# Substitutions in a minibinder against phage tail tube protein GTA-gp10

The target is the phage tail tube protein GTA-gp10 from Kordiimonas sediminis.

Target sequence: MAIPLLGEKTLPWSDGALTLRLSIGTMMELEDHMNMGLMTALQTRFADMTIRDLVMLLLAMTGRDFRDPQLIRNVAAELPRNDIAQTMLAVAECLQANLAPQLTPLTQGDDSAAQP

Starting binder sequence: MRRSLRDYVEWFRREFRRRRRENPGKSPSDIFLEVFEEVKRRKREEDNEDFSIREQIRLLAIGAILAVLAA

Predicted complex (target, then binder):
């Protein structure tokens, strides 16, 4: 039995599935593009996430050029045909899985009152 | 008067937190999806309209980031 790679998430997408990853190299490319750190983006830019931000993350997490206009148009056109809530959840889980070692939240234990 | 998106976000957060406490063995992902469906139903009841796709992304981003990442 193969052990799944840490931080990968499978997202049902159209007729198949997307494998979402977030390597350090991809994180650096995103930070260069946004001109801000990824942790900062989580607290500011992504708290008011646009459609383009979601498309950018999906392209980046699938190893695609998130600056390519054709890829942006294709993914944006596919969004309404897919489950937006599950998509957002998979993206958030991919972020958590790859950023959690750099986060040391005290709320990860026995949590009967999750911090919002 | 129609409710603001901020009102629906606040309700989403309160309901998600409540269900998490009342159902500690239930997947946070399942609770998240269930609460989102409830928020959509309330939008139709209160405002007689659906969320636009932009509103859905903003609502889901705030809820998912706060619930999953504990940011």
């Amino acid at each position: 039995m193969a052990i799944p790679l840490l931080g990968e998430k499978t997202l049902p997408w159209s007729d198949g599935a997307l494998t979402l990853r977030l390597s350090i190299g991809t994180m650096m490319e995103l930070e260069d593009h946004m001109n801000m750190g990824l942790m900062t983006a989580l607290q500011t830019r992504f708290a008011d996430m646009t459609i383009r931000d979601l498309v950018m993350l999906l392209l980046a997490m699938t190893g695609r050029d998130f600056r390519d206009p054709q890829l942006i148009r294709n993914v944006a056109a596919e969004l309404p045909r897919n489950d937006i809530a599950q998509t957002m959840l998979a993206v958030a889980e991919c972020l958590q899985a790859n950023l959690a070692p750099q986060l040391t939240p005290l709320t990860q234990g026995d949590d009967s009152a999750a911090q919002p | 008067m129609r409710r603001s998106l901020r009102d629906y976000v606040e309700w989403f957060r309160r309901e998600f937190r409540r269900r998490r406490r009342e159902n500690p063995g239930k997947s946070p992902s399942d609770i998240f999806l269930e609460v989102f469906e409830e928020v959509k139903r309330r939008k139709r009841e209160e405002d007689n309209e659906d969320f636009s796709i932009r509103e859905q992304i903003r609502l889901l981003a705030i809820g998912a980031i706060l619930a999953v990442l504990a940011a």

Every structure and outcome here is a computer prediction, and none is a lab measurement.

1. The I53R and L60K variant is predicted to bind far worse than the starting design, which remains the current lead. In the lead, binder Ile53 rests against target Pro80 and Ile84, while binder Leu60 covers target Ile84, Ala85 and Met88. The variant has no reliable bound structure, but placing positive charges against this nonpolar surface is a likely cause.

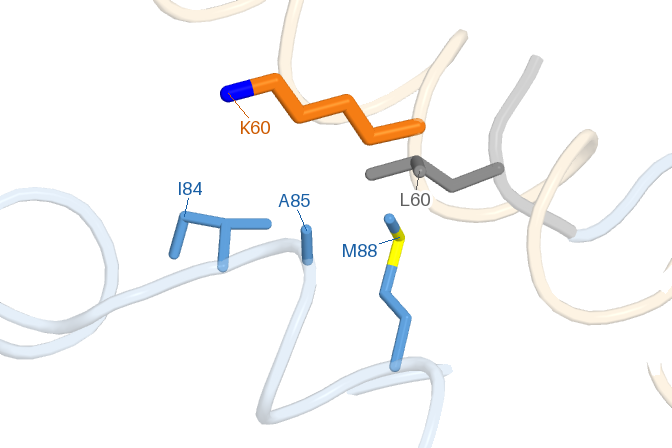
Binder substitution L60K beside target Ile84, Ala85 and Met88, with the old side chain in gray, the new one in orange and target residues in blue. The close-ups each come from a single predicted structure, whose polar contacts are dashed; a bond that most other predictions lack is treated as absent in the text.

2. With L60Y and L66H, predicted binding goes down. Binder Leu66 has no stable contact with the target, which puts more suspicion on position 60. A rigid tyrosine ring may fit poorly where leucine meets target Ile84, Ala85 and Met88, though the variant's placement is too uncertain to tell.

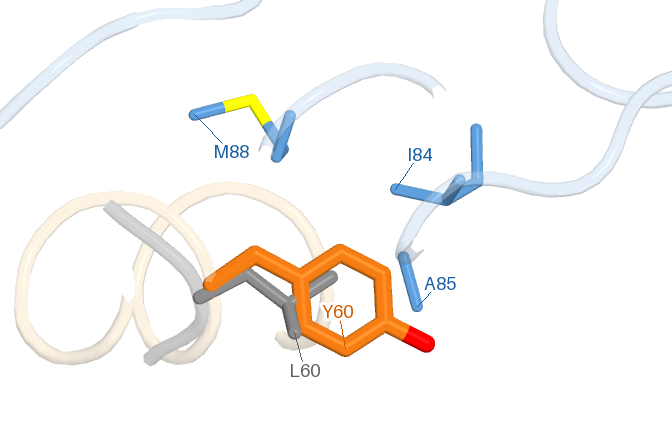
Binder substitution L60Y near target Ile84, Ala85 and Met88.

3. For F32D and R54M, predicted binding deteriorates sharply relative to the current lead. Binder Phe32 normally lies against target Leu89, and binder Arg54 against target Ile51. No trustworthy complex emerges. Swapping a broad hydrophobic ring for a short, charged aspartate looks the more disruptive change, since methionine could still offer nonpolar contact.

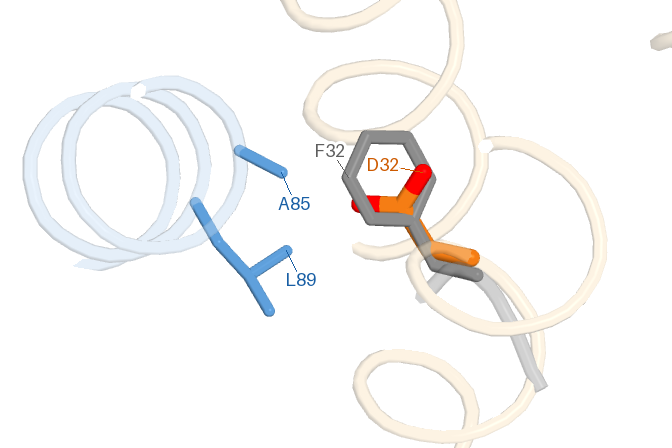
Binder substitution F32D, overlaid on the earlier design's pose, with target Ala85 and Leu89.

4. The R58W and A64M variant underperforms the current lead in predicted binding. Tryptophan cannot keep binder Arg58's salt bridge, a pairing of opposite charges, with target Asp48. Binder Ala64 only grazes target Met88 and Ala92, so a longer side chain might reach further, but without a dependable structure any benefit from methionine stays hidden.

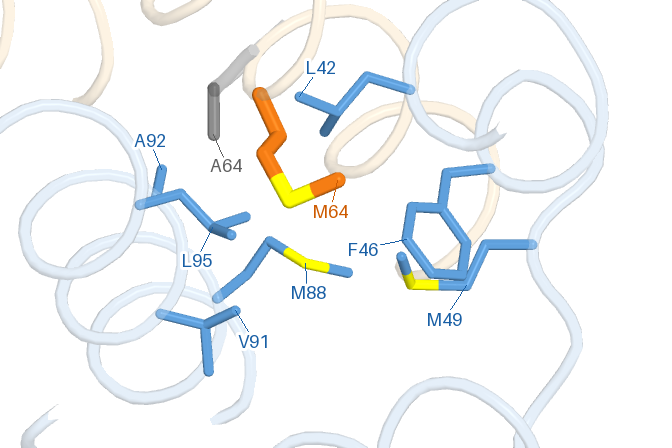
Binder substitution A64M among target residues including Met88, Val91, Ala92 and Leu95.

5. With R21Y and R58F, predicted binding drops steeply. Binder Arg21, in the first helix, makes no lasting target contact. Phenylalanine at binder position 58 offers target Asp48 neither a charge nor a hydrogen bond, which plausibly contributes, although the variant cannot be placed with confidence.

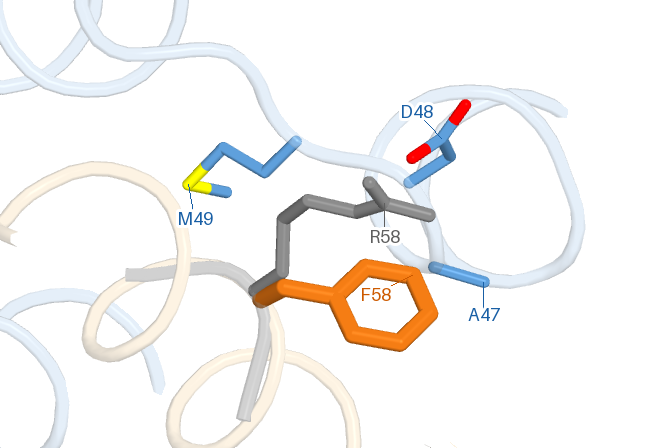
Binder substitution R58F near target Ala47, Asp48 and Met49.

6. For R13A and F32L, predicted binding deteriorates, and the bound arrangement becomes uncertain. Binder Arg13 has no regular partner on the target, whereas binder Phe32 meets target Leu89. Leucine is still hydrophobic, so the ring's size or shape may matter. Alternatively, losing Arg13 could affect the binder's own fold.

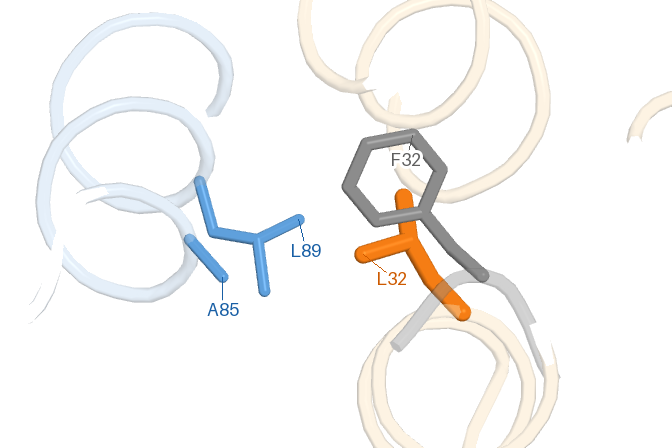
Binder substitution F32L beside target Ala85 and Leu89.

7. The L33I and I57T variant is expected to bind less well than the current lead. Binder Leu33 touches target Ala85, and binder Ile57 nestles among target Met49, Ile51, Leu54 and Met88. Threonine brings a hydroxyl into that oily patch, and isoleucine branches closer to the backbone than leucine. Either could interfere, and no clear pose settles the question.

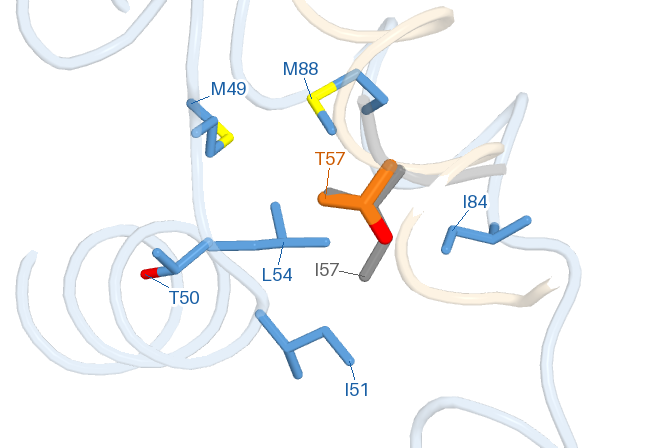
Binder substitution I57T near target Met49, Ile51, Leu54 and Met88.

8. With S29R and L66K, predicted binding stays about the same, and the lead is unchanged. Binder Ser29 contacts target Leu89 and hydrogen-bonds to target Glu93. Arginine keeps the first contact and turns the second into a salt bridge, so both residues appear to suit this spot. Binder position 66 has no persistent target contact as either leucine or lysine.

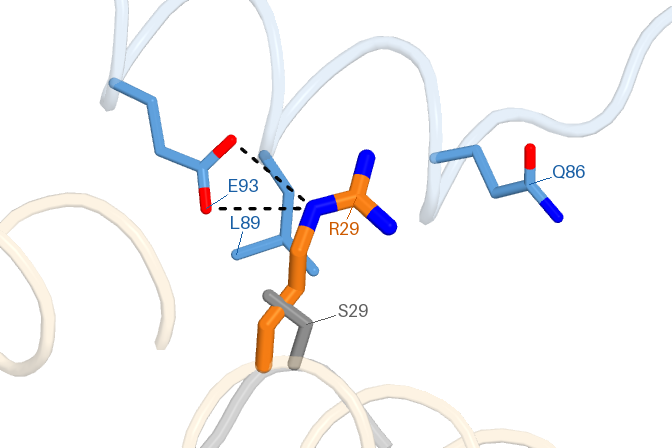
Binder substitution S29R with target Gln86, Leu89 and Glu93.

9. For L60M and V68Y, predicted binding falls below the current lead's. Methionine keeps binder position 60 nonpolar but gives up leucine's branched shape. Tyrosine is much bulkier than binder Val68, which sits against target Ala92 and Gln96. Crowding is a reasonable guess, with no reliable complex to confirm it.

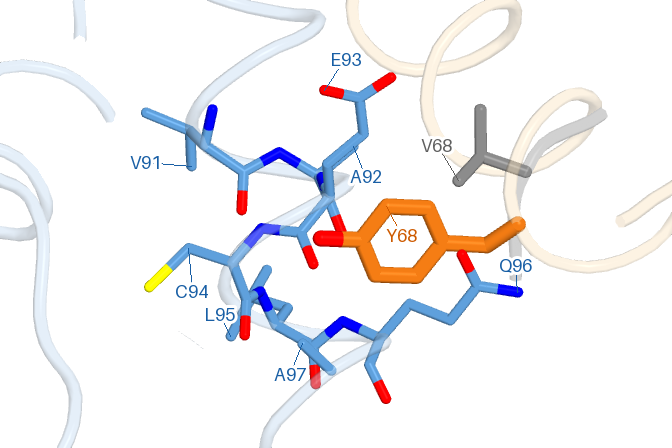
Binder substitution V68Y, overlaid on the earlier design's pose, near target Ala92, Leu95 and Gln96.

10. The L33M and R58N variant trails the current lead in predicted binding. Binder Met33 preserves leucine's contact with target Ala85. Binder Asn58, however, trades the salt bridge to target Asp48 for a hydrogen bond to the backbone of target Met49. That neutral bond may be an inadequate replacement for the charge pair.

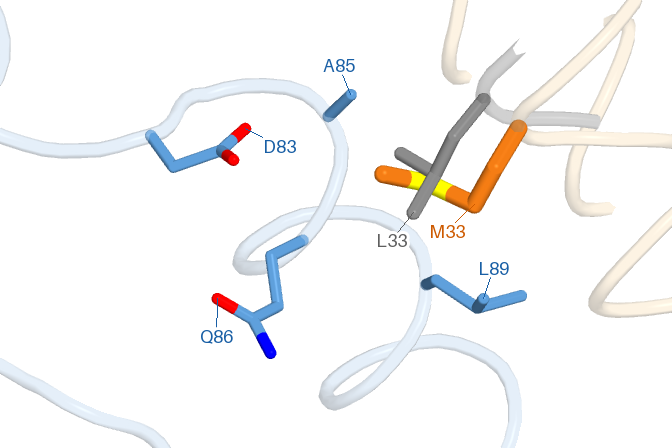
Binder substitution L33M beside target Ala85, Gln86 and Leu89.

11. With R13Y and R58Y, predicted binding goes down a long way, leaving no credible pose. Binder Arg13 has no steady target contact to lose, but binder Arg58 has its link to target Asp48. Tyrosine can donate a hydrogen bond, yet like the other aromatic residues tried at 58, it lacks the positive charge.

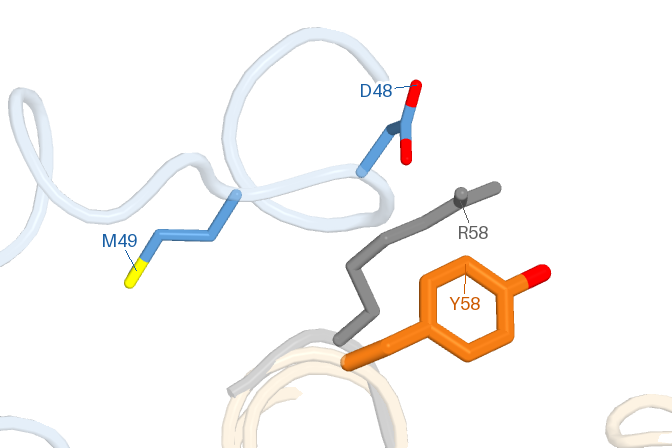
Binder substitution R58Y near target Asp48 and Met49.

12. For R21I and I57E, predicted binding deteriorates severely. Binder Arg21 is not a regular part of the interface, while binder Ile57 engages target Met49, Ile51, Leu54 and Met88. The variant's position is unresolved, but burying a glutamate there would strip water from its charge, a probable source of the loss.

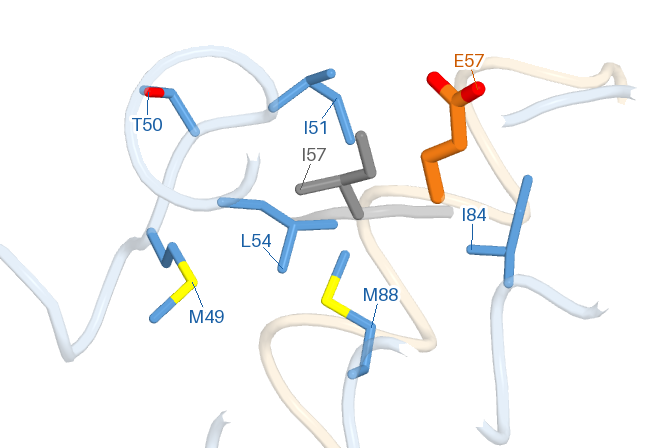
Binder substitution I57E near target Met49, Ile51, Leu54 and Met88.

13. The I57V and A64L variant outperforms the current lead in predicted binding, and both substitutions carry forward. Binder Val57 keeps target Met49 and picks up Ile84, while letting go of Ile51, Leu54 and Met88. Where alanine scarcely reached the target, binder Leu64 packs against its Met88, Val91, Ala92 and Leu95. Binder Gln56 also meets target Ile84, and the backbone of binder Ala67 hydrogen-bonds to target Gln96. Filling space at 64 is an attractive explanation, but neither substitution is tested alone.

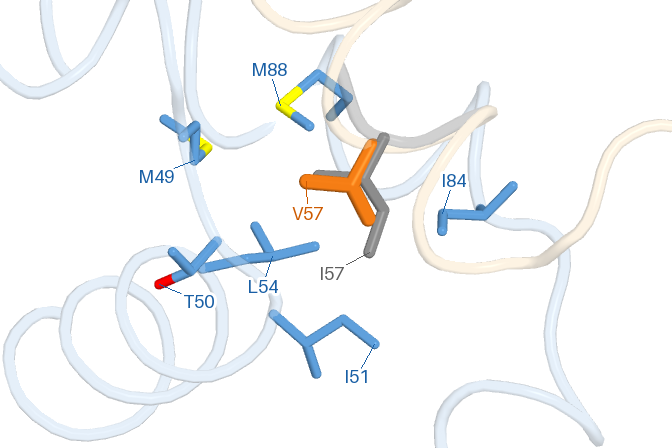
Binder substitution I57V among target Met49, Ile51, Leu54, Ile84 and Met88.

14. With S4T and I53E, predicted binding goes down from the new lead. Binder position 4, in a loop, forms no stable target contact before or after. Binder Ile53 now rests on target Ile51, and glutamate keeps that contact. The contacts therefore do not explain the decline, though a charge may be unwelcome beside this hydrophobic residue.

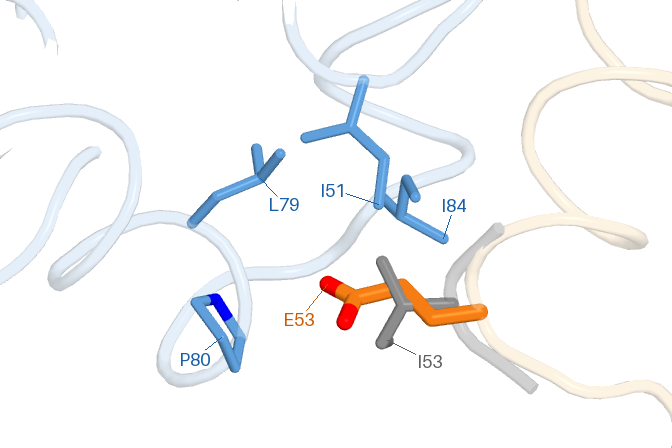
Binder substitution I53E with target Ile51, Pro80 and Ile84.

15. For I53E and I65V, predicted binding is far weaker than the current lead's. This time binder Glu53 loses its hold on target Ile51. Binder Ile65 packs against target Ala47, but the shorter valine only brushes target Leu42, Phe46 and Ala47. Binder Val57 and Ala61 both lose target Met49 as well. The drop exceeds that of trial 14, which shares I53E, suggesting that isoleucine's extra reach at 65 matters.

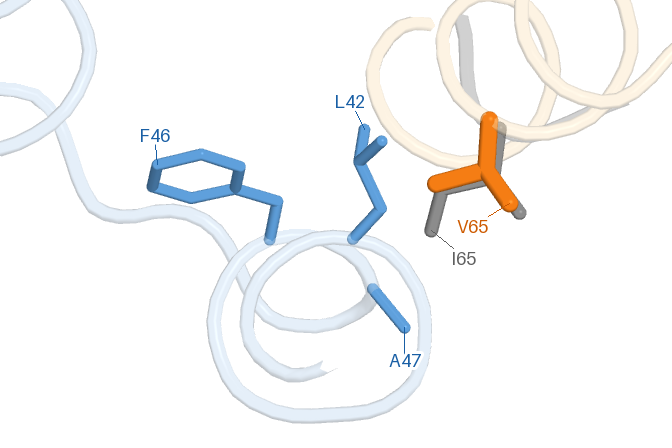
Binder substitution I65V near target Leu42, Phe46 and Ala47.

16. The R54H and R58Q variant underperforms the current lead in predicted binding. Binder His54 sits more closely on target Ile51 than arginine does, and binder Val68 gains target Leu42. Meanwhile, binder Gln58 reduces the salt bridge with target Asp48 to a hydrogen bond. As with asparagine, losing the charge seems costly, here despite added packing.

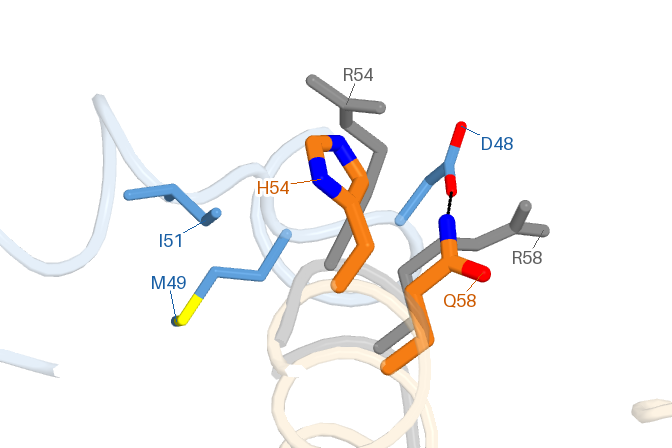
Binder substitutions R58Q and R54H with target Asp48, Met49 and Ile51.

17. With V9Q and A67V, predicted binding rises substantially, and this variant becomes the current lead. Binder Val67 retains the backbone hydrogen bond to target Gln96 and adds packing against target Ala92. Nearby, binder Ile65 gains target Leu42, while binder Leu64 loses target Leu95 and binder Val68 loses target Gln96. Valine may seat the helix end more snugly. Binder position 9 has no steady target contact either way, but an indirect contribution from glutamine remains possible.

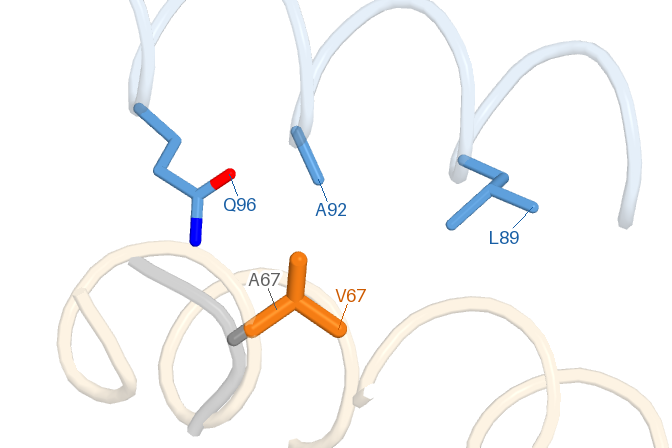
Binder substitution A67V beside target Leu89, Ala92 and Gln96.

18. For V68Q and A71I, predicted binding deteriorates greatly. Binder Val68 packs against target Leu42, Ala92 and Leu95, whereas polar glutamine merely skims target Leu42 and Leu103. Binder position 71 touches target Gln96 as either residue. Further away, binder Phe32 loses target Met88, and binder Gln56 and Val57 lose target Ile84. Removing a hydrophobic anchor at 68 may loosen the wider interface.

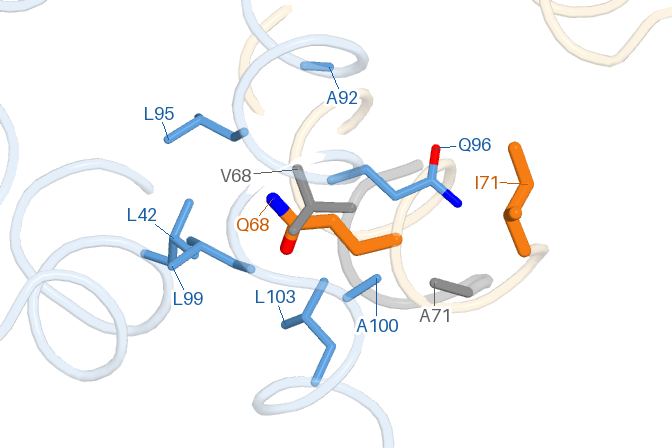
Binder substitutions V68Q and A71I near target Leu42, Ala92, Leu95, Gln96 and Leu103.

19. The R54L and L60E variant falls far short of the current lead in predicted binding. Binder position 54 makes only glancing contact with target Ile51 before and after. Binder Glu60 still touches target Ile84, Ala85 and Met88 and even hydrogen-bonds to the Ala85 backbone, while binder Phe32 loses target Met88. The cost of putting a charge on this nonpolar patch probably outweighs the new bond.

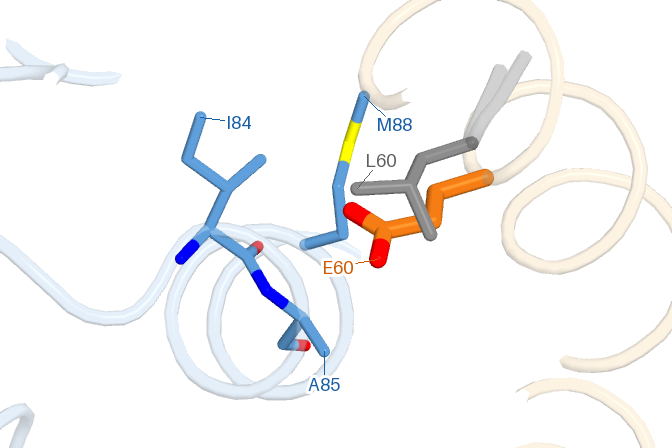
Binder substitution L60E against target Ile84, Ala85 and Met88.

The best design overall comes from trial 17 and carries V9Q, I57V, A64L and A67V. Its interface is modelled with confidence, and it is predicted to bind far better than the starting design.

Final binder sequence: MRRSLRDYQEWFRREFRRRRRENPGKSPSDIFLEVFEEVKRRKREEDNEDFSIREQVRLLAIGLILVVLAA

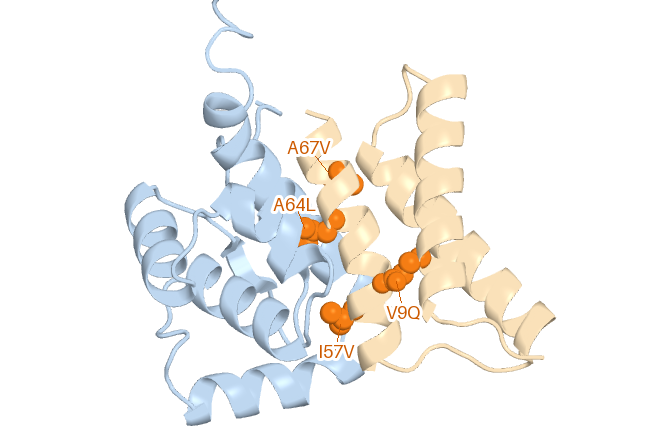
The final complex, with the target in pale blue, the binder in pale orange and side chains that differ from the start as orange spheres.

What does this target want from a binder? The predictions favor a hydrophobic face on the binder's third helix: Val57 against target Met49 and Ile84, Leu60 over target Ile84, Ala85 and Met88, and Leu64 on target Met88, Val91 and Ala92. Binder Ile53, Ala61, Ile65, Val67 and Val68 extend that face, with the valines at 67 and 68 both meeting target Ala92. From the second helix, binder Phe32, Leu33 and Phe36 together cover target Ala85, Met88 and Leu89.

Among polar contacts, the predictions favor keeping binder Arg58 paired with target Asp48, along with the backbone hydrogen bond from binder position 67 to target Gln96. Either serine or arginine at binder position 29 can engage target Glu93.

They disfavor charges at binder positions 32, 53, 57 and 60, polar side chains at 57 and 68, tyrosine at 60 or 68, smaller residues at 32 and 65, and neutral replacements for Arg58. Because every trial changes a pair of residues, these preferences are inferences, best supported at positions 58 and 60, where varied replacements all accompany weaker predicted binding.